Two helices have to settle on a surface that is greasy in some places and charged in others. The target is a DUF4123 domain-containing protein from Acidihalobacter, possibly just one domain of it. Its site mixes alanine, leucine, proline and aromatic side chains with several acids and an arginine. A binder must bury the first group without leaving the second unpaired.

Target sequence: MSDPLADLERLASTHPADALLLIAPADHPLSRRLAASGIRPCADARRLLDHPPPRRYPLVLIAGSLETLSRTAGERLIAALRDIHADTLYCLVDADTWPAPDMAALGLRAVGVYPRAAGRLALYHFDLYDYKRTPDWLNARFWAHPERWDKTRW
Starting minibinder: NEEEKKYYREVFINLIKLLPKHQEYYSELIKKSKDEEKKEYYIKAFKNTVKFYVKRLIETAEFLAQ

Modelled complex:
């Protein structure tokens, strides 16, 4: 997993173009890669706070956009996407600007860290169905471990 | 382990900060919205955000109590 753009392009290829929302600058490398698939980016991430998408998407990808927002605006955007507009959300961001504990509080866990010339890029992920579903650790093996019952009243 | 607990203490503190910020934000938008569709959207966003952060707080507290 040495190239986040290739990973995200591969993920995008498993979805129809109309099932995907891309939030990225128009000149971002991810936007250029996905253009051949007919995916057009939402290049003004700030505007989505005032004019939210009219629908829910199976897949939402954010790249190069959180870095252009204030922390508060970025937190609000992630929360709105997580809560209303995404079944699955991936955020590709500078790890120093958006560190893992901050993203974990927002419900996103790091699933990839990629070195670059200055710092590290991190890929963060939220999946609504994982969040709402009984986690795999709540299968029959889990139900035999009473120390975990209190964590999982759903 | 102690490193995981330190990490989740930081997550817990971040959650405590986020909840009132988002509650205040959506409360103001609900008050100011004259468009019924936007108002309904902000009410939905408010309910979902509170539900999310409360669930995360409980889960994080359970981990830290182990």
């Amino acid at each position: 997993m040495s190239d986040p753009l290739a990973d995200l392009e591969r993920l995008a290829s498993t979805h129809p173009a109309d099932a995907l929302l891309l939030i990225a600058p128009a000149d971002h490398p991810l936007s250029r890669r996905l253009a051949a698939s007919g995916i057009r980016p939402c290049a003004d991430a700030r505007r989505l706070l005032d004019h939210p998408p009219p629908r829910r998407y199976p897949l939402v990808l954010i790249a190069g956009s959180l870095e252009t927002l204030s922390r508060t605006a970025g937190e609000r955007l992630i929360a709105a996407l997580r809560d209303i507009h995404a079944d699955t959300l991936y955020c590709l961001v500078d790890a120093d600007t958006w560190p893992a504990p901050d993203m974990a509080a927002l419900g996103l866990r790091a699933v990839g860290v990629y070195p670059r010339a200055a710092g590290r890029l991190a890929l963060y992920h939220f999946d609504l169905y994982d969040y709402k579903r009984t986690p795999d650790w709540l299968n029959a093996r889990f139900w035999a471990h009473p120390e975990r019952w209190d964590k999982t009243r759903w | 382990n102690e490193e995981e607990k330190k990490y989740y203490r930081e997550v817990f503190i971040n959650l405590i900060k986020l909840l009132p910020k988002h509650q205040e934000y959506y409360s103001e938008l609900i008050k100011k919205s004259k468009d019924e569709e936007k108002k309904e959207y902000y009410i939905k966003a408010f309910k979902n955000t509170v539900k999310f952060y409360v669930k995360r707080l409980i889960e994080t507290a359970e981990f830290l109590a182990q």

In the starting model, binder helix 1 runs along target residues Pro101 to Leu106 and reaches Glu75. Helix 2 covers Asp50, Pro52, Arg82 to His85, and Tyr131. All structures here are modelled, and every change in binding was judged by a structure prediction model's confidence in the interface, never by a lab test.

The starting design is the first incumbent. Each variant changes the current incumbent and replaces it only if predicted to bind better.

### Variant 1: positions 7, 11 and 62

Helix 1 takes the mutations Y7W and V11Y, and helix 2 takes E62K. Do larger aromatics help?

Prediction: this variant is expected to hurt badly, and the incumbent stays. Tyr7 packs on the target's Ala100 and Pro101, and Val11 on Pro101, Ala104 and Ala105; Glu62 has no steady contact. The model finds no reliable docking for the variant, so its new contacts can't be read. Perhaps the added bulk fits poorly against these small residues.

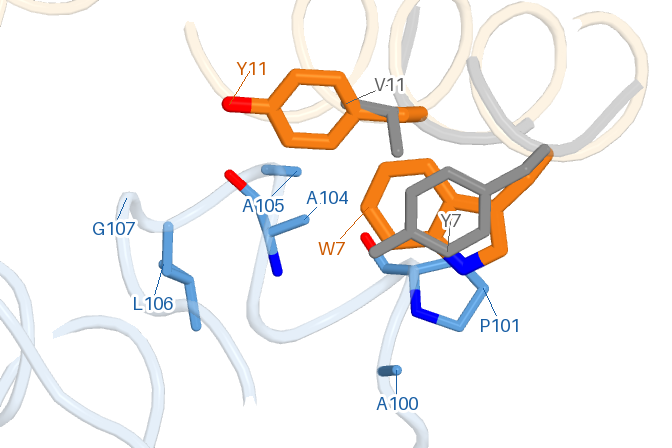
Y7W and V11Y laid onto the earlier pose, near target residues Pro101, Ala104 and Ala105; old side chains are gray, new ones orange and target residues blue. The close-ups each come from a single predicted structure, whose polar contacts are dashed; some don't hold up in repeat predictions, and the text doesn't count them.

### Variant 2: positions 11, 26 and 62

What if Val11 grows only slightly, through V11I, alongside Y26L and E62N?

Prediction: binding is predicted to weaken greatly. Val11 loses its modelled packing on Pro101, Ala104 and Ala105, and Tyr26 its slight touch on Arg76 and Ala80, because no trustworthy pose emerges. Ile is only a little larger than Val and just as greasy, so the contacts don't explain so large a drop. The incumbent is unchanged.

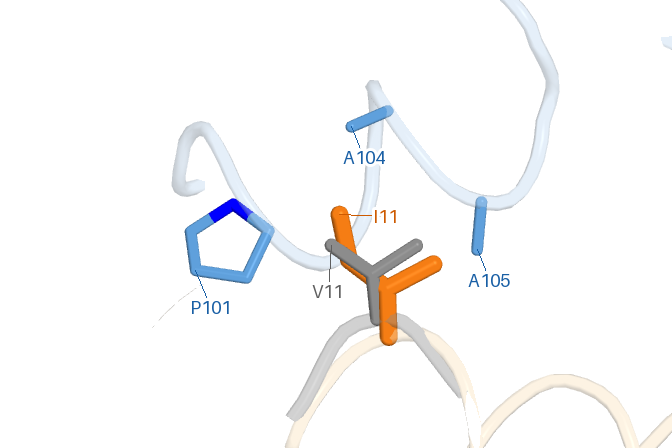
V11I laid onto the earlier pose, with target residues Pro101, Ala104 and Ala105.

### Variant 3: positions 11, 44 and 52

V11H puts a polar ring on helix 1, while K44L and F52M make helix 2 greasier at one position and more flexible at another. Better or worse?

Prediction: the set is strongly disfavored by the calculation. Phe52 is the incumbent's broadest contact, packing on Arg82, Leu106, Gly107, Phe126 and Tyr131, whereas Lys44 only grazes Ile84. The variant has no dependable pose. Losing an aromatic ring from a largely greasy pocket may contribute, but V11H changes too, so the blame can't be assigned.

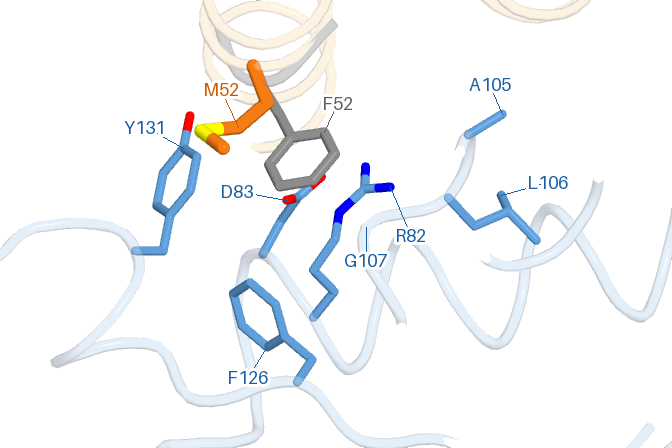
F52M laid onto the earlier pose, with target residues Arg82, Leu106, Phe126 and Tyr131.

### Variant 4: positions 10, 25 and 62

Glu10 and Tyr25 are on helix 1. Does binding gain from E10W, Y25F and E62R?

Prediction: a large loss is expected, and the incumbent holds. Glu10 packs on Pro101 but lies near Asp102, a like charge. Trp10 removes that clash of charges, yet the model can't place the variant with confidence. Tyr25, which packs on Arg76, changes as well, and the contacts don't show which mutation matters.

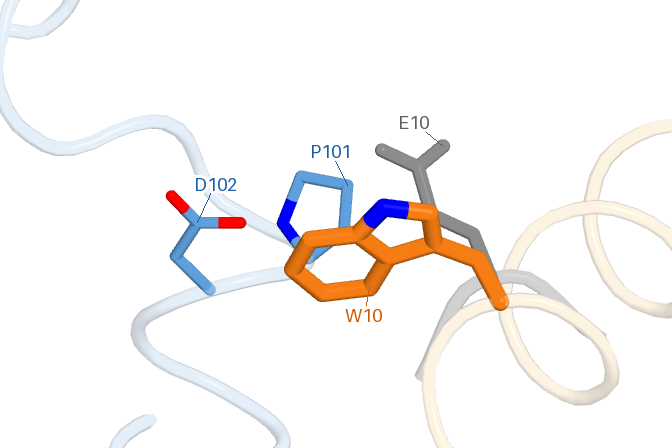
E10W laid onto the earlier pose, with target residues Pro101 and Asp102.

### Variant 5: positions 11, 15 and 52

Can V11L, L15Y and F52Y, all still largely greasy, improve the packing?

Prediction: they are expected to hurt by a wide margin. Leu15 packs on Ala105, beside the surface that Val11 covers, and Phe52 fills the pocket around Leu106. No secure docking is found for the new trio. One possible reason is that Tyr52 brings a polar hydroxyl to a mostly greasy pocket, though the other two mutations may matter as much.

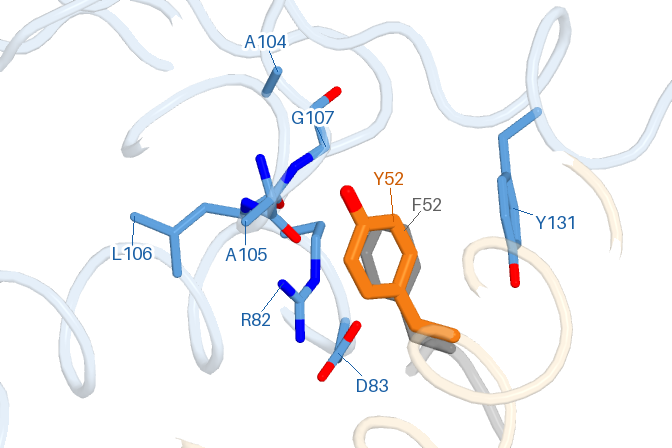
F52Y laid onto the earlier pose, with target residues Arg82, Leu106, Gly107 and Tyr131.

### Variant 6: positions 41, 42 and 52

Now all the changes fall on helix 2: Y41F, Y42S and F52I. Is the incumbent beaten?

Prediction: no; binding is predicted to weaken severely. Tyr41 packs on Pro52, Ile84 and His85 and also hydrogen-bonds to His85, a bond that Phe41 can't make because it lacks the hydroxyl. Ile52 gives up the aromatic ring, and Tyr42 had only slight contact with Leu49 and Asp50. The variant's own pose is too uncertain to show which loss counts most.

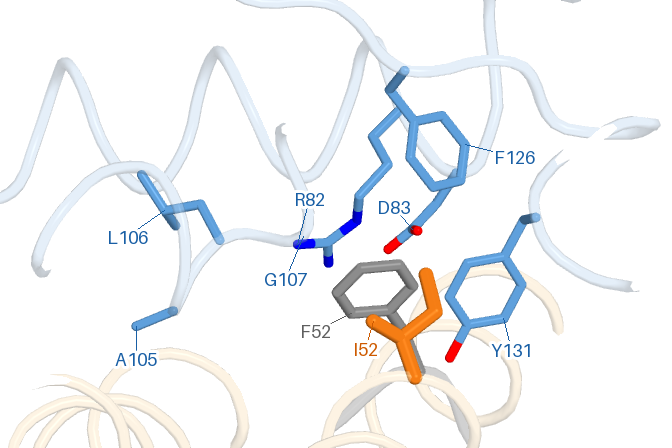
F52I near target residues Arg82, Leu106, Phe126 and Tyr131.

### Variant 7: positions 11, 52 and 62

How does the site receive V11K, F52M and E62D?

Prediction: the calculation disfavors them heavily. Val11 sits against Pro101 and two alanines, where a charged Lys probably pays a cost for burial. Met52 again replaces the ring that packs around Leu106. With no confident docking, those two effects can't be separated, and the incumbent remains the starting design.

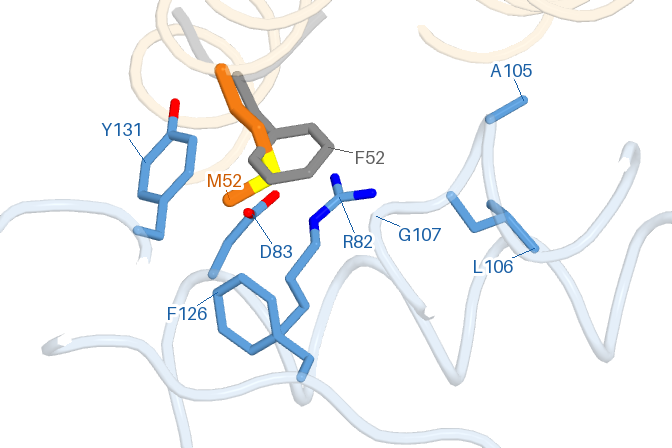
F52M laid onto the earlier pose, with target residues Arg82, Leu106, Phe126 and Tyr131.

### Variant 8: positions 7, 15 and 44

Y7F removes a hydroxyl, L15Q adds a polar group, and K44L removes a charge. What is the net effect?

Prediction: this variant is predicted to strengthen binding, so all three mutations carry forward in a new incumbent. Phe7 still packs on Ala100 and Pro101 and adds Ala104. Gln15 keeps its packing on Ala105 and gains a hydrogen bond to that residue's backbone. Leu44 makes no steady contact. A few contacts elsewhere are lost, including Asn14's bond to the backbone of Pro101. Greasier packing at 7 and a new polar contact at 15 may both help, but neither was tested alone.

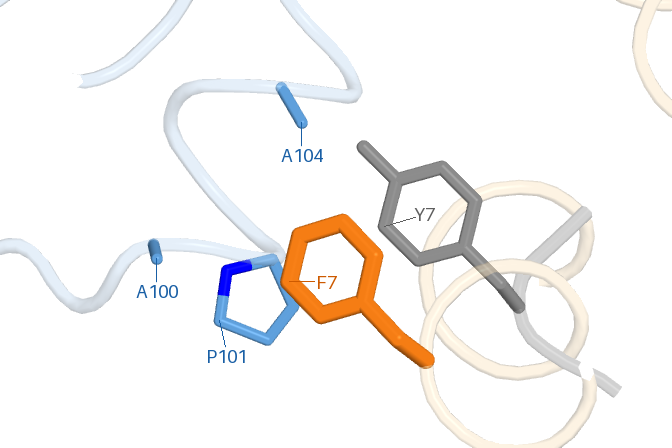
Y7F with target residues Ala100, Pro101 and Ala104.

### Variant 9: positions 7, 18 and 53

Would F7L and L18M on helix 1, with Y53W on helix 2, do better still?

Prediction: far from it; a large loss is expected. Phe7 packs on Ala100, Pro101 and Ala104, and Leu18 on Glu75, Ala105 and Leu106, while Tyr53 touches its neighbors lightly. No reliable pose replaces these contacts. Leu7 lacks the flat ring, which may matter beside Pro101, but three mutations changed together.

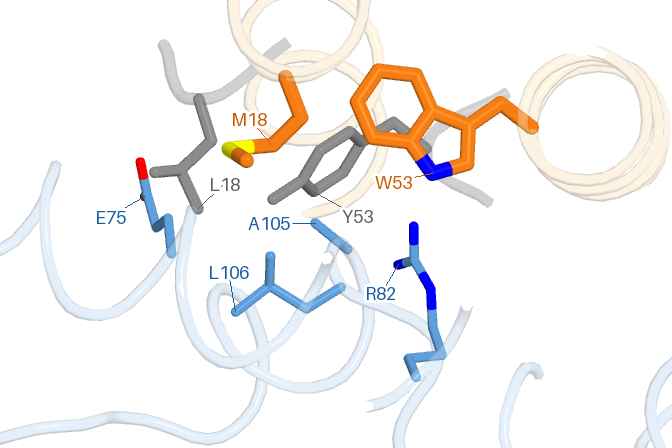
L18M and Y53W with target residues Glu75, Arg82, Ala105 and Leu106.

### Variant 10: positions 10, 36 and 49

Two acids become bases through E10K and E36K, and T49N swaps one polar side chain for another. Which way does binding go?

Prediction: neither way; it is expected to stay about the same, and the incumbent is kept. Lys10 still packs on Pro101 and no longer sets a like charge near Asp102. Asn49, however, loses Thr49's hydrogen bonds to Arg82 and Asp83. A gain and a loss may cancel here. Position 36 touches nothing in either design.

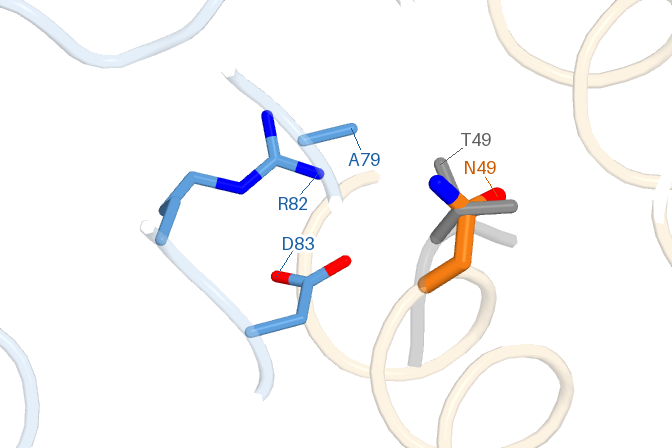
T49N with target residues Ala79, Arg82 and Asp83.

### Variant 11: positions 15, 38 and 52

What follows from Q15N, K38I and F52Y?

Prediction: binding is predicted to fall sharply. Gln15 bonds to the backbone of Ala105, and Lys38 to the backbone of Asp50. Ile38 can't form such a bond, and the shorter Asn15 may not reach. The docking is too unsure to check either idea, or to say what Tyr52 does.

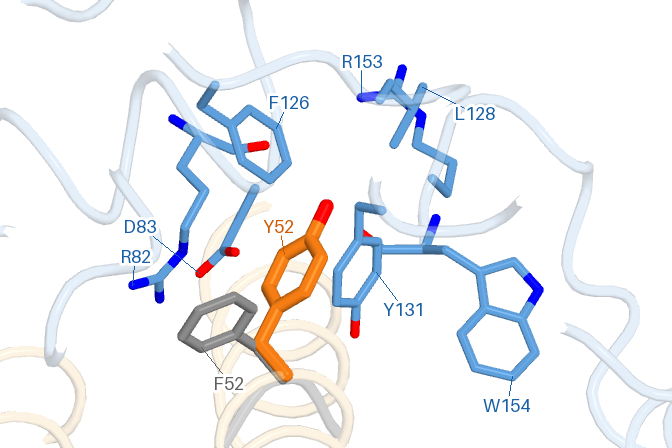
F52Y laid onto the earlier pose, with target residues Arg82, Phe126 and Tyr131.

### Variant 12: positions 14, 38 and 48

N14E and K38E add negative charge, and N48M adds a greasy side chain. Is this a good trade?

Prediction: it is expected to hurt, though not as drastically as some sets. Asn14's hydrogen bond to Asp102 gives way to a like charge, Glu38 loses the bond to the backbone of Asp50, and Met48 keeps its packing on Asp83 but not its hydrogen bond. Added negative charge beside target acids is a likely reason.

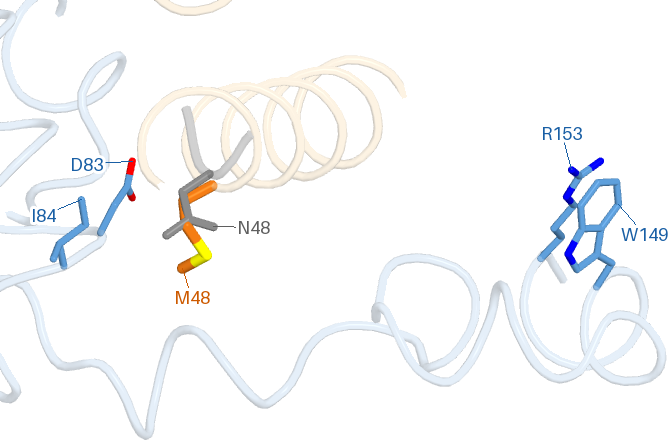
N48M with target residues Asp83, Ile84, Trp149 and Arg153.

### Variant 13: positions 10, 11 and 41

Does E10R make up for whatever V11S and Y41E do?

Prediction: apparently not, since the set is disfavored by a large margin. Val11 gives up greasy packing for a small polar Ser, and Tyr41 is replaced by an acid where it had packed on Pro52, Ile84 and His85. Losing greasy surface at both places is a plausible cause. No firm pose shows what Arg10 would do near Asp102.

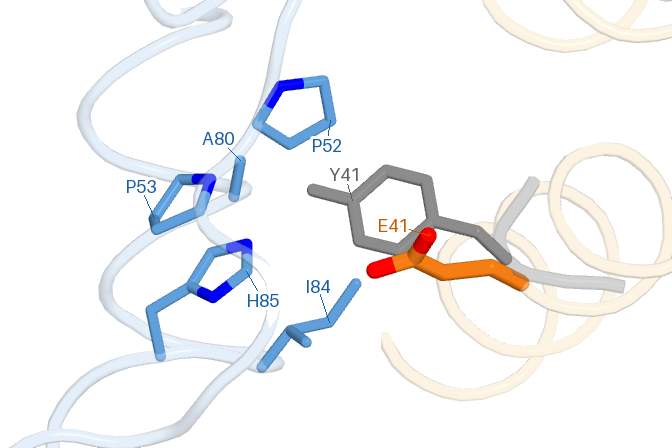
Y41E laid onto the earlier pose, with target residues Pro52, Ile84 and His85.

### Variant 14: positions 10, 15 and 52

E10D and Q15E are small changes on helix 1; F52M is the third. How much do they matter?

Prediction: together they are expected to weaken binding greatly. Glu15 still packs on Ala105 but loses the backbone hydrogen bond, and Met52 keeps Arg82 and Tyr131 but loses Leu106 and Gly107. The binder also shifts: Tyr26 gains contacts with Asp83 and Ile84, while Lys38 loses its bond at Asp50. Poorer filling near Leu106 may be part of the cause.

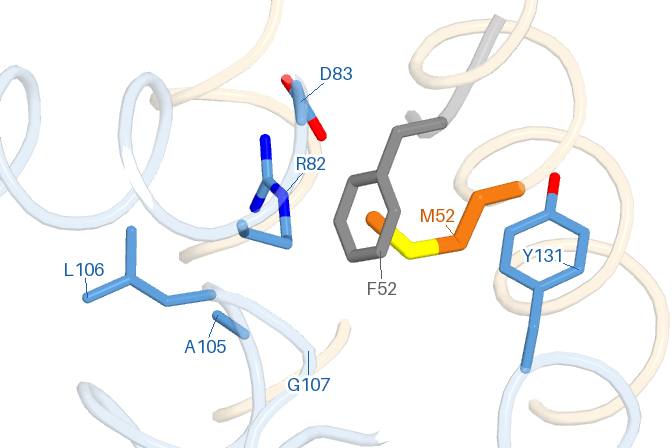
F52M with target residues Arg82, Leu106, Gly107 and Tyr131.

### Variant 15: positions 7, 48 and 51

F7L returns, now with N48Q and K51R. Is the incumbent replaced?

Prediction: it is not, as binding is predicted to weaken. Leu7 packs only on Pro101, where Phe7 also reached Ala100 and Ala104. Gln48 keeps its packing on Asp83 but loses the hydrogen bond to its backbone. Arg51 grazes Tyr131 much as Lys51 did. Reduced greasy contact at 7 fits the result, without excluding a share for 48.

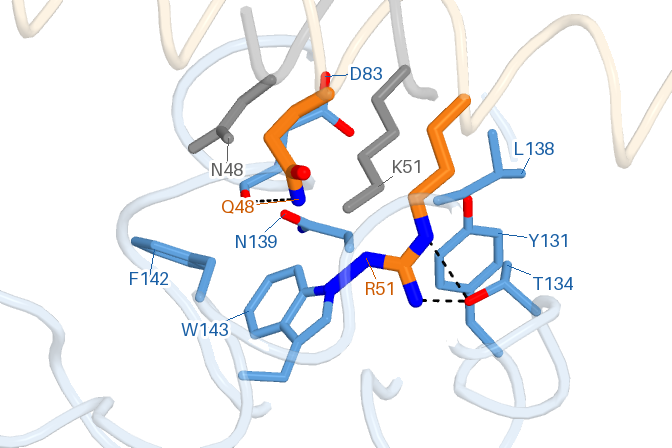
N48Q and K51R with target residues Asp83, Tyr131 and Thr134.

### Variant 16: positions 7, 15 and 48

F7Y restores the starting residue, joined by Q15E and N48H. What is lost or gained?

Prediction: a great deal is lost. Phe7's packing, Gln15's bond to the backbone of Ala105 and Asn48's bond to the backbone of Asp83 are all put at risk, and no convincing docking survives. Tyr7 was acceptable in the starting design, so the companion mutations may well be responsible. The incumbent stands.

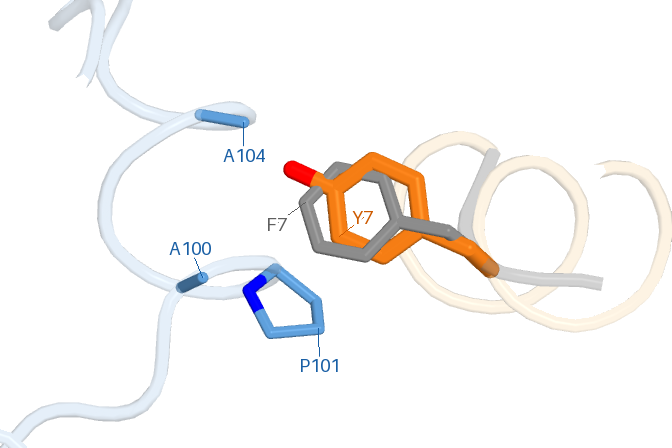
F7Y with target residues Ala100, Pro101 and Ala104.

### Variant 17: positions 10, 14 and 36

E10K and E36K come back, this time with N14R. Does the added positive charge pay?

Prediction: yes, it is expected to help, and all three mutations join the incumbent. Arg14 replaces Asn14's hydrogen bond to Asp102 with a salt bridge, and packs on Pro101, Asp102 and Ala105. Lys10 stays on Pro101 without the former like charge, and Lys21 gains a hydrogen bond to Thr72. Opposite charges meeting at Asp102 are the likely reason. E10K and E36K made little difference alongside T49N, which points towards N14R but doesn't prove it.

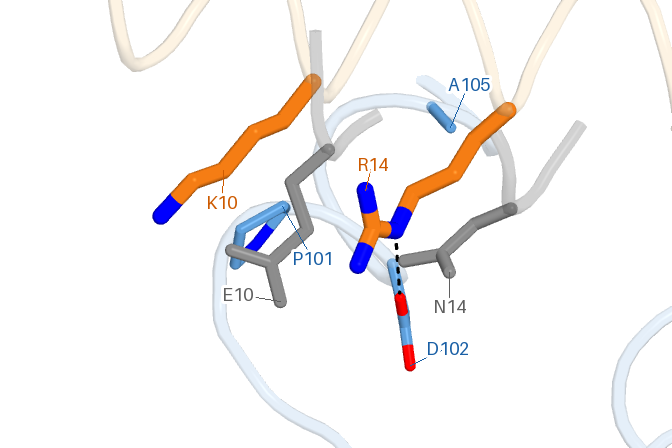
N14R and E10K with target residues Pro101, Asp102 and Ala105.

### Variant 18: positions 48, 52 and 55

Three aromatics arrive on helix 2: N48Y, F52Y and K55F. Do they suit it?

Prediction: the calculation disfavors them, and the incumbent stays. Tyr52 gains hydrogen bonds to the backbone of Leu106 and Gly107, so that position isn't plainly worse. But Tyr48 loses Asn48's bond to the backbone of Asp83, and Phe55 loses Lys55's hydrogen bonds at Tyr131 and Thr134, packing on Leu138 instead. Lost polar pairing is the likelier cause.

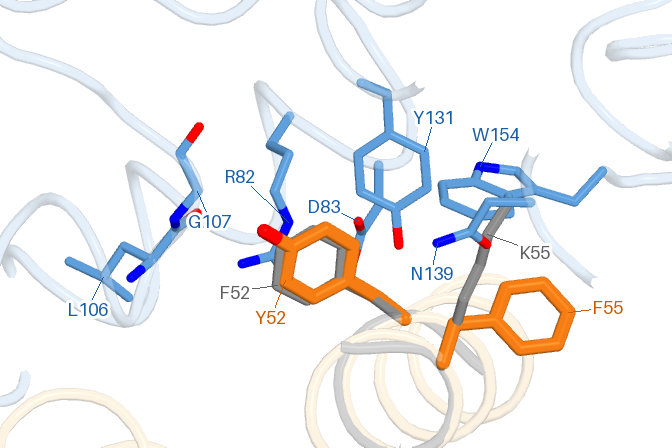
F52Y and K55F with the old binder laid onto the new pose, near target residues Leu106, Gly107 and Tyr131.

### Variant 19: positions 35, 37 and 43

D35S lies in the loop, and E37K and I43K on helix 2. Can they shift the balance?

Prediction: hardly at all; binding is expected to stay about the same, so the incumbent isn't replaced. None of these positions has a steady target contact before or after mutation, which fits the flat result.

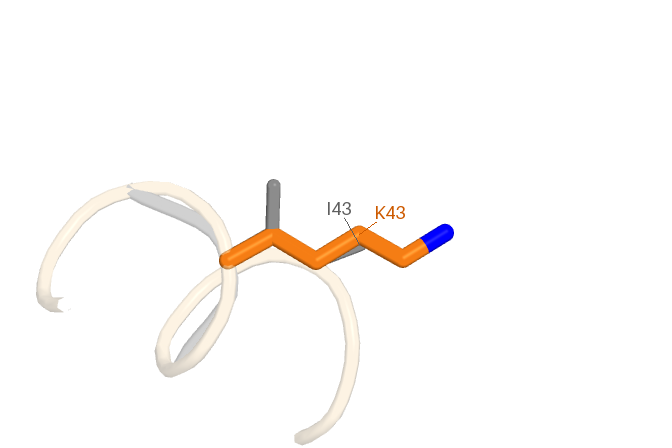
I43K with the old binder laid onto the new pose; no target residue is close enough to be drawn.

### What this target wants

The best design overall is the incumbent set by variant 17, with Y7F, L15Q, K44L, E10K, N14R and E36K. It is predicted to bind far better than the start.

Final design: NEEEKKFYRKVFIRQIKLLPKHQEYYSELIKKSKDKEKKEYYILAFKNTVKFYVKRLIETAEFLAQ

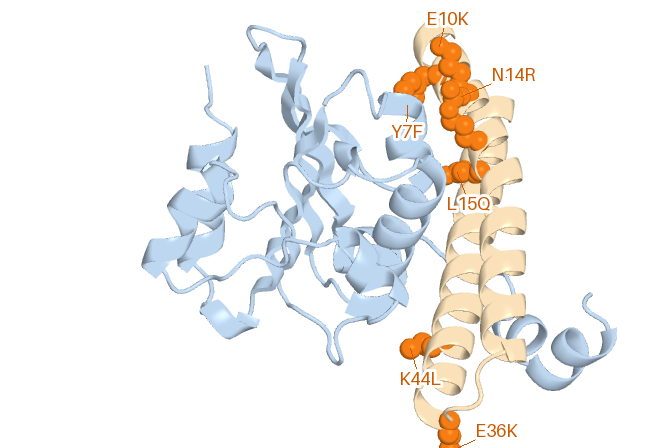
The whole final complex, with the target pale blue, the binder pale orange and the side chains that differ from the start shown as orange spheres.

On helix 1, the predictions favor an aromatic at 7, with Phe the best seen, over the alanines and Pro101. They favor Val at 11, where every replacement sits in a losing set, and Gln at 15, to bond to the backbone of Ala105. Near Asp102, positive charge looks best: Arg at 14, with Lys tolerated at 10. Avoid an acid at 14.

On helix 2, keep Phe at 52, the center of the greasy contact. Met, Ile and Tyr appear only in losing sets, though Tyr can still pack there. Keep Tyr at 41, Asn at 48 for the backbone of Asp83, and Lys at 38 and 55 for their hydrogen bonds. Positions 35, 37 and 43 seem free to vary.

Most of these lessons come from mutations made together, so they are leanings of the calculation, and whether any of these designs really binds is unknown.